# Nanobody mutations at the surface of a response regulatory domain

Target, a response regulatory domain-containing protein: MVRSAHSLSRKLLILCVEDNEVQLRLRKLVLERDGYFVVSACNATEALRVFRKNPVCLVLTDHTLRGATGTQLAARMKRLKPEVPIVLYSGRPPESMGPVDCYIHKSESVEHFLSMIGDLVTRSAK

Starting nanobody: QVQLVESGGGLAKPGGSLRLSCVATGTDFDFLLAGWYRQAPGKDRELVAEIVDEDNTSYADSVKGRFTISRDDAKNAVYLQMSDLKSEDTAVYYCNIILIDPSLPLSEVERYWGQGTRVTVSS

This is the structural model for those sequences.
């Protein structure tokens, strides 16, 4: 049996956390078109449940969530899986980064947003 | 300037087929999401089908198994193959496309509508 040199690509799983469903859908669509699997959560409790049960390679979270901030969520996630990069995606910069690995302002171009996500995924896979 | 050109509507008999086409001109950007909506007289516009890619499509329950959406990125086109047409399918059909300009923020995505193409299924 001959194996193809072009076989064996794996789609990576990103968890998106955002309580606005329209924004969450657009973010998911953009990432899916860029070749990722995407799971989503609309609050911190659901995000933690999904994060525990799935092989998430990167978390992309808004800072303002109902009942929590993105940095509070990141602290919880880092205690569970410290190797998974956590990205804060917000129109308002956080007062401090806390446990997040990267901050992306919502005014960033789609091109730069995707480039930054790709760099983080690549670094964490090593 | 982005323009959507719809074609393929017309008169069909029950059980017949039509193929709707929607071609985007005036842009080099890909469709993030493409779809077909319809509006029957006196009713609200409703989603018929939408496509992200060939593995990621969705359909209204009333058209599942009869209609197939597809896209051709090389032609900047989206299609709706309609089979087993019923009088209930009589409506104006609208193409809807979300384009993404990679140099702009995600908040700046633009949604475009076609002018509509009429489908009449005469019983």
């Amino acid at each position: 049996m001959v194996r193809s040199a072009h076989s064996l690509s794996r789609k990576l799983l990103i968890l998106c956390v955002e309580d606005n469903e329209v924004q969450l859908r657009l973010r998911k669509l953009v990432l899916e078109r860029d070749g990722y699997f995407v799971v989503s959560a609309c609050n911190a409790t659901e995000a933690l449940r999904v994060f525990r049960k799935n092989p998430v390679c990167l978390v992309l979270t808004d800072h303002t969530l109902r009942g929590a901030t993105g940095t509070q969520l990141a602290a919880r996630m880092k205690r569970l899986k410290p190797e998974v990069p956590i990205v804060l995606y917000s129109g308002r910069p956080p007062e401090s980064m806390g446990p997040v690995d990267c901050y992306i302002h919502k005014s960033e171009s789609v091109e730069h947003f995707l480039s930054m996500i790709g760099d983080l995924v690549t670094r964490s896979a090593k | 300037q982005v323009q959507l050109v719809e074609s393929g509507g017309g008169l069909a008999k029950p059980g017949g087929s039509l193929r709707l086409s929607c071609v985007a001109t005036g842009t080099d950007f890909d469709f993030l999401l493409a779809g077909w909506y319809r509006q029957a007289p006196g009713k609200d516009r409703e989603l018929v089908a939408e496509i992200v890619d060939e593995d990621n499509t969705s359909y209204a329950d009333s058209v599942k198994g009869r209609f197939t959406i597809s896209r051709d990125d090389a032609k900047n086109a989206v299609y709706l193959q309609m089979s087993d047409l019923k009088s209930e399918d009589t409506a104006v059909y609208y193409c809807n496309i979300i384009l993404i300009d990679p140099s702009l923020p995600l908040s700046e995505v633009e949604r475009y509508w076609g002018q509509g193409t009429r489908v009449t299924v005469s019983s």

The site comprises a helical stretch of the target, R25 to R33, and a loop running into another helix, K106 to F113. The binder's CDR1 and CDR2 face the first stretch, while CDR3 touches both. Numbering is sequential along each chain and follows no antibody scheme. All structures and outcomes are computed rather than measured.

## L33→R/E50→D/I98→L/P105→N

The starting nanobody is the first working design. Its L33 rests on target L29, E50 forms a salt bridge with target R25, I98 grazes target L26, and P105 lies against target S107. The variant is predicted to bind far more weakly. It has no reliable pose, and the loss cannot be assigned to one mutation.

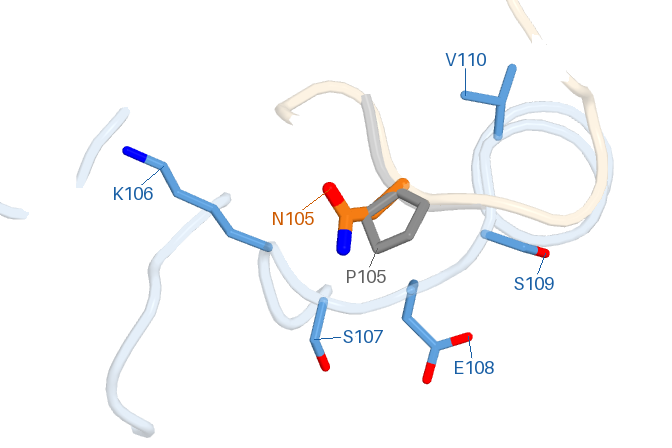
P105→N near target K106 to V110, with the old side chain gray, the new one orange and target residues blue. In every panel, a dashed line is a polar contact in that particular model; the text goes by what most predictions agree on, which may be fewer bonds.

## I100→A/P105→Y

In CDR3, I100 contacts target V110 and P105 contacts target S107. These mutations make predicted binding far worse, leaving no dependable pose. Alanine removes nonpolar surface and tyrosine lifts proline's backbone constraint, so either could unsettle the loop.

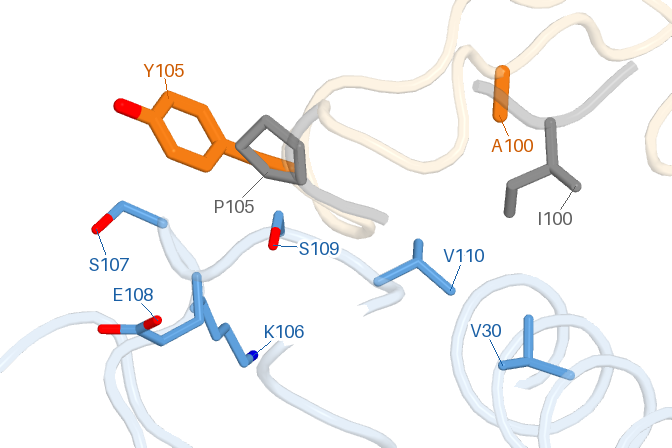
I100→A/P105→Y with target V30 and K106 to V110.

## L32→I/E50→I/L104→N/P105→N

Binder L32 sits against target L29, V30 and R33, and E50 pairs with target R25. Binder L104 shares a backbone hydrogen bond with target V110, while P105 meets target S107. The computed result is a large regression from the working design. With no trustworthy complex, the cause remains open.

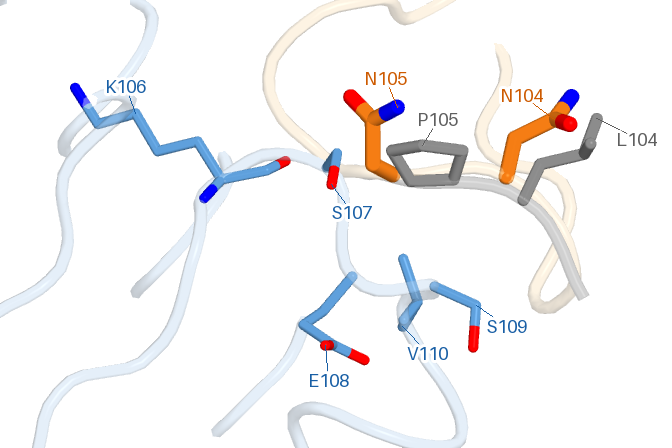
L104→N/P105→N beside target K106 to V110.

## P102→R

P102 in CDR3 makes backbone hydrogen bonds with target V110 and E111 and leans on the latter. Predicted affinity is about flat, and the mutation is not kept. Arginine preserves both bonds and contacts target V110, but brings its positive charge near target R33. The exchange is probably tolerated because those bonds use only main-chain atoms.

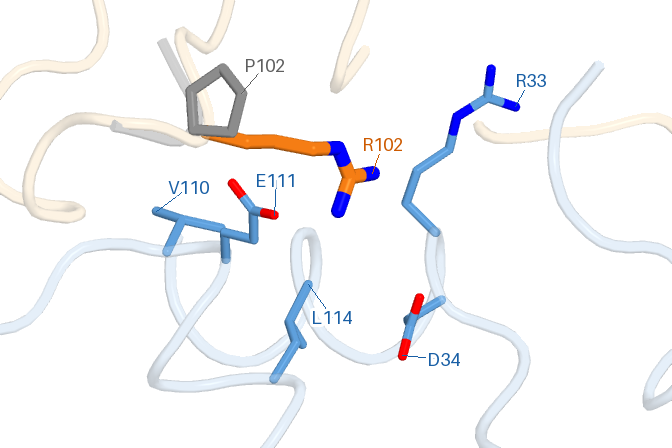
P102→R with target R33, V110 and E111.

## L32→Y/D53→Y

L32 in CDR1 touches target L29, V30 and R33, whereas D53 in CDR2 only brushes that arginine. This variant is expected to bind more weakly than the working design. Binder Y32 keeps target V30 and R33, Y53 finds no steady partner, and binder positions 32 and 33 both lose target L29. An aromatic ring may fit poorly at 32, although the mutations are not separated.

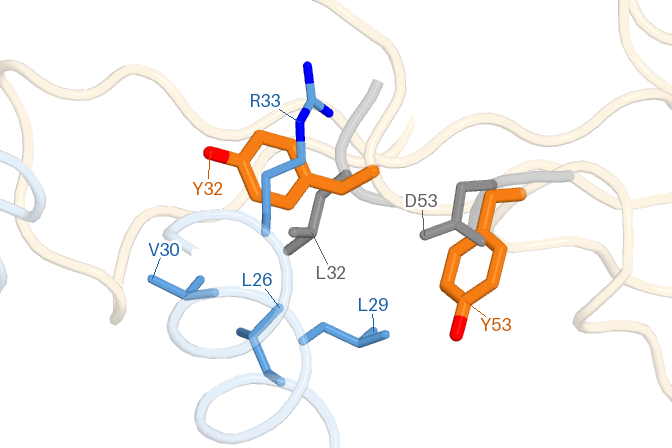
L32→Y/D53→Y with target L26, L29, V30 and R33.

## L106→N

L106 in CDR3 nestles among target L26, R27 and V110. This mutation alone makes the nanobody bind far worse in the prediction, with no credible pose. Asparagine is probably too short and polar to replace leucine's packing or reach a compensating partner.

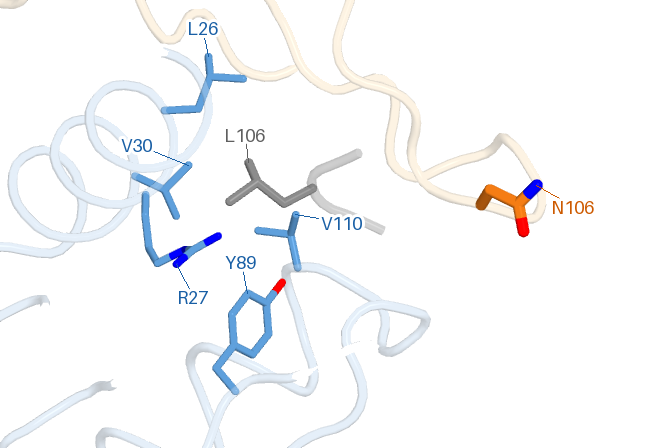
L106→N, laid onto the earlier design's pose, with target L26, R27, V30, Y89 and V110.

## L32→P/N56→Y/I100→A/L106→I

Binder L32 contacts target L29, V30 and R33, and N56 hydrogen-bonds to target E32. Binder I100 and L106 share target V110, with L106 also reaching target L26 and R27. The modelled outcome is a large regression, and no pose is reliable. Proline could distort CDR1 and alanine could leave a gap, but neither effect is isolated.

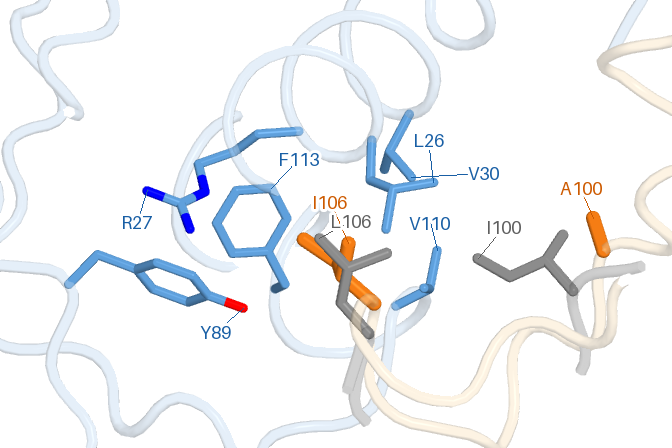
I100→A/L106→I with target L26, V30, V110 and F113.

## L106→I

Here only binder L106, the neighbor of target L26, R27 and V110, changes. Predicted affinity goes up, and this variant becomes the working design. Isoleucine contacts target L26, V30 and F113, suggesting that its branching suits this nonpolar patch. Elsewhere, binder V52 gains contact with target E32, and binder D55 forms a salt bridge with target K11. A useful mutation can thus be hidden in an unfavorable combination.

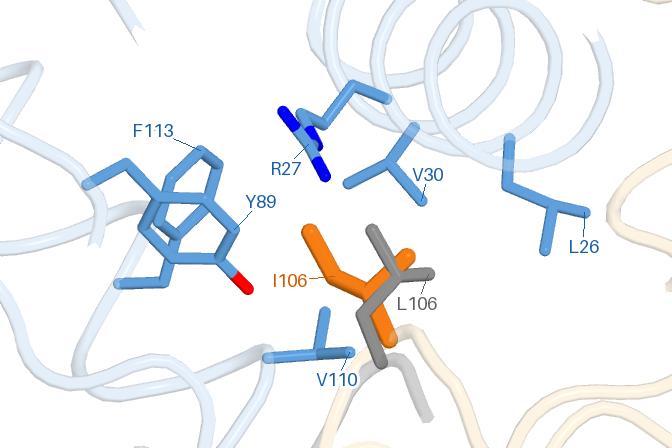
L106→I among target L26, R27, V30, Y89, V110 and F113.

## S103→K/V109→A

In CDR3, S103 scarcely reaches target S109, and V109 rests on target L26. The variant is predicted to bind more strongly, and both mutations are carried forward. Binder K103 forms a salt bridge with target E111, while A109 retains target L26. The new charge pair is a plausible cause, though alanine may contribute.

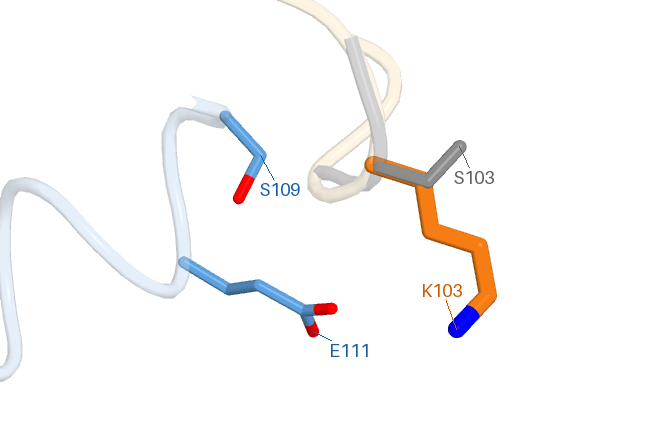
S103→K with target S109 and E111.

## F31→Q/P105→L

Binder F31 grazes target R33, and binder P105 lies on target S107. Together the mutations make modelled binding far worse. Both contacts persist, and binder R111 now sits near the like-charged target R25. The contacts hardly explain so large a loss; proline may be needed to shape CDR3.

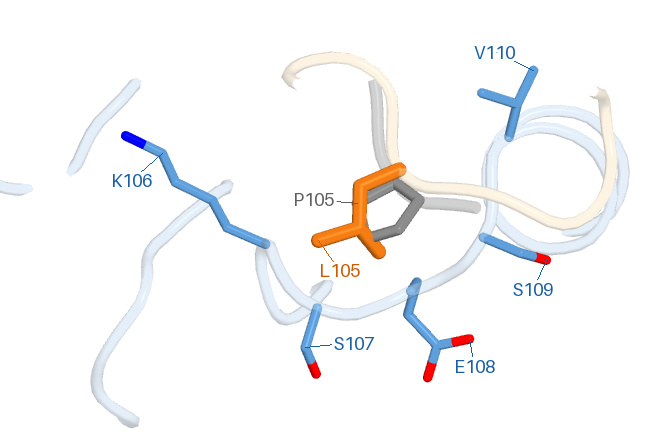
P105→L beside target K106 to V110.

## L32→W

Binder L32 again starts against target L29, V30 and R33. Tryptophan is a predicted regression from the working design. It only skims target R33, and although binder residues 30, 31 and 33 gain contacts with that arginine, binder V52 loses its hydrogen bond and D73 its salt bridge to it. Binder I106 also loses a contact with target R27. The ring appears too bulky for leucine's place.

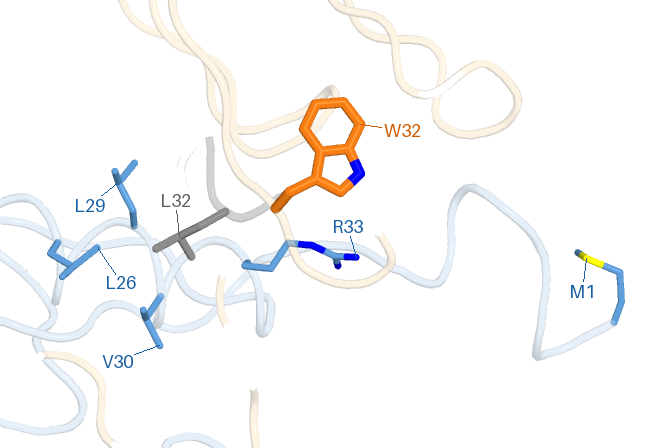
L32→W with target L26, L29, V30 and R33.

## F31→I/L33→Y/D53→T/R111→E

In the working design, F31 brushes target R33, L33 contacts target L29, D53 now pairs with target K11, and R111 has no steady partner. Computed affinity rises, and all four mutations are kept. Binder I31 and Y33 maintain the old contacts, T53 settles against target R33, and binder E111 just reaches target R25, which loses its salt bridge to binder E50. Added packing or a better charge match near target R25 could explain the gain.

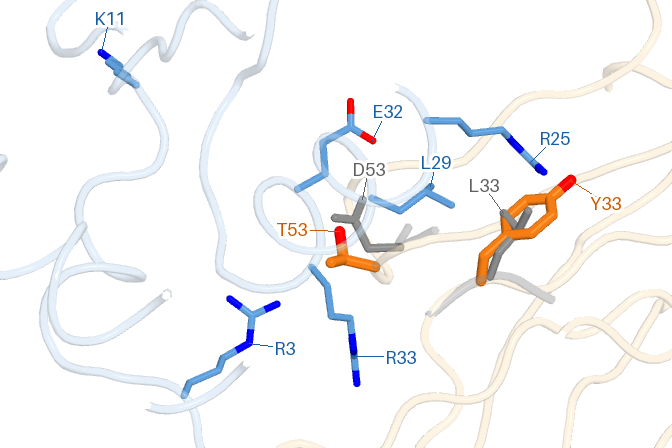
L33→Y/D53→T with target K11, R25, L29, E32 and R33.

## L32→T/A109→D

Binder L32 spans target L29, V30 and R33, and A109 touches target L26. This variant is predicted to bind more weakly than the working design. Threonine loses target V30, while aspartate stays on target L26. Other contacts shift: binder I98 loses target L26, and binder D30 gains a salt bridge with target R33. Reduced packing at 32 or a charge against leucine may be responsible.

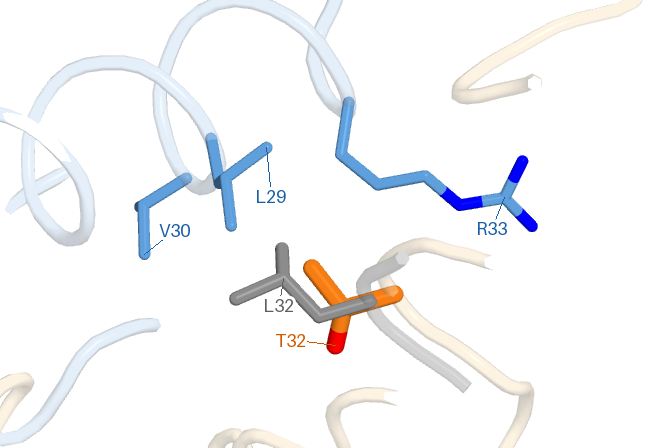
L32→T with target L29, V30 and R33.

## V52→D/D55→G/D101→N/L104→N

Binder V52 contacts target E32 and R33, with a backbone hydrogen bond to the latter, while D55 now has no stable partner. Binder D101 grazes target V110, to which binder L104 bonds through its backbone. The mutations make predicted binding far worse, with no dependable pose. Repulsion between the new aspartate and target E32 is one possibility among several.

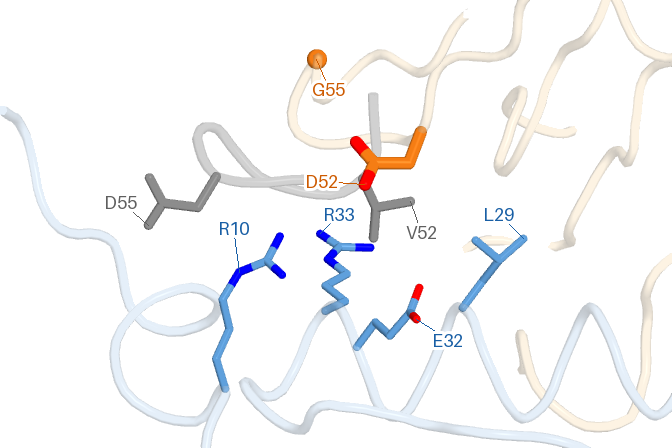
V52→D/D55→G with target R10, L29, E32 and R33.

## D55→S/I106→Q

Binder D55 lacks a steady contact, while I106 sits among target L26, R27, V30 and F113. The prediction shows essentially no change, so the working design stays. Serine also finds no partner, and binder I98 loses target L26. Glutamine contacts target V30 and V110 and hydrogen-bonds to target Y89. That bond may offset lost packing, and may lie beyond the shorter asparagine's reach.

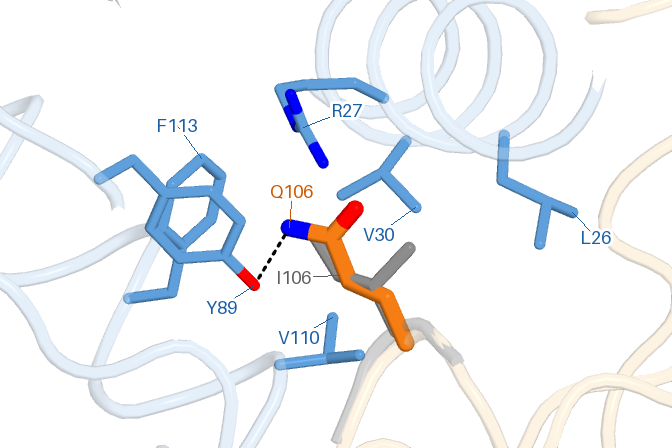
I106→Q with target L26, R27, V30, Y89, V110 and F113.

## The resulting design

The best design carries F31→I/L33→Y/D53→T/S103→K/L106→I/V109→A/R111→E. It is predicted to bind far better than the starting nanobody, with a confidently modelled interface.

Final sequence: QVQLVESGGGLAKPGGSLRLSCVATGTDFDILYAGWYRQAPGKDRELVAEIVTEDNTSYADSVKGRFTISRDDAKNAVYLQMSDLKSEDTAVYYCNIILIDPKLPISEAEEYWGQGTRVTVSS

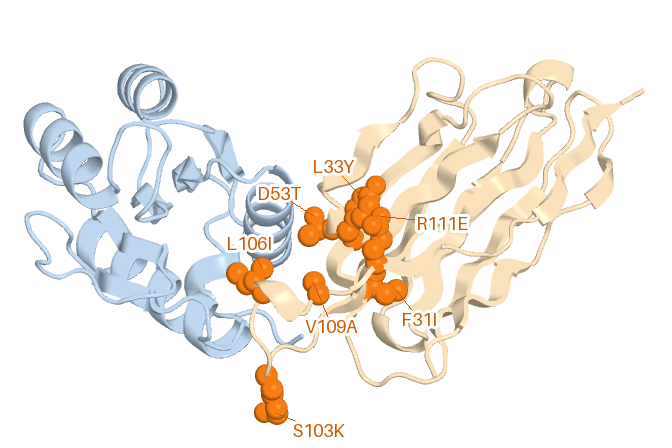
The final complex, with the target pale blue, the binder pale orange and side chains that differ from the start as orange spheres.

## What the predictions favor

The predictions favor medium-sized aliphatic side chains against target L26, L29, V30, V110 and F113. Leucine is preferred at binder position 32 and isoleucine at 106, where glutamine also appears tolerated. Binder I98, I100 and A109 extend this packing.

In CDR3, the backbone at 102 and 104 bonds to target V110, and at 102 also to target E111, whose charge is met by binder K103. Binder V52, T53 and D73 engage target R33 through packing, a backbone hydrogen bond and a salt bridge.

The predictions disfavor tryptophan at binder position 32 and asparagine at 106, each tested alone. They also argue against replacing binder P105 or L104, shrinking I100, or placing aspartate at 52 or 109, although that evidence comes only from combined mutations.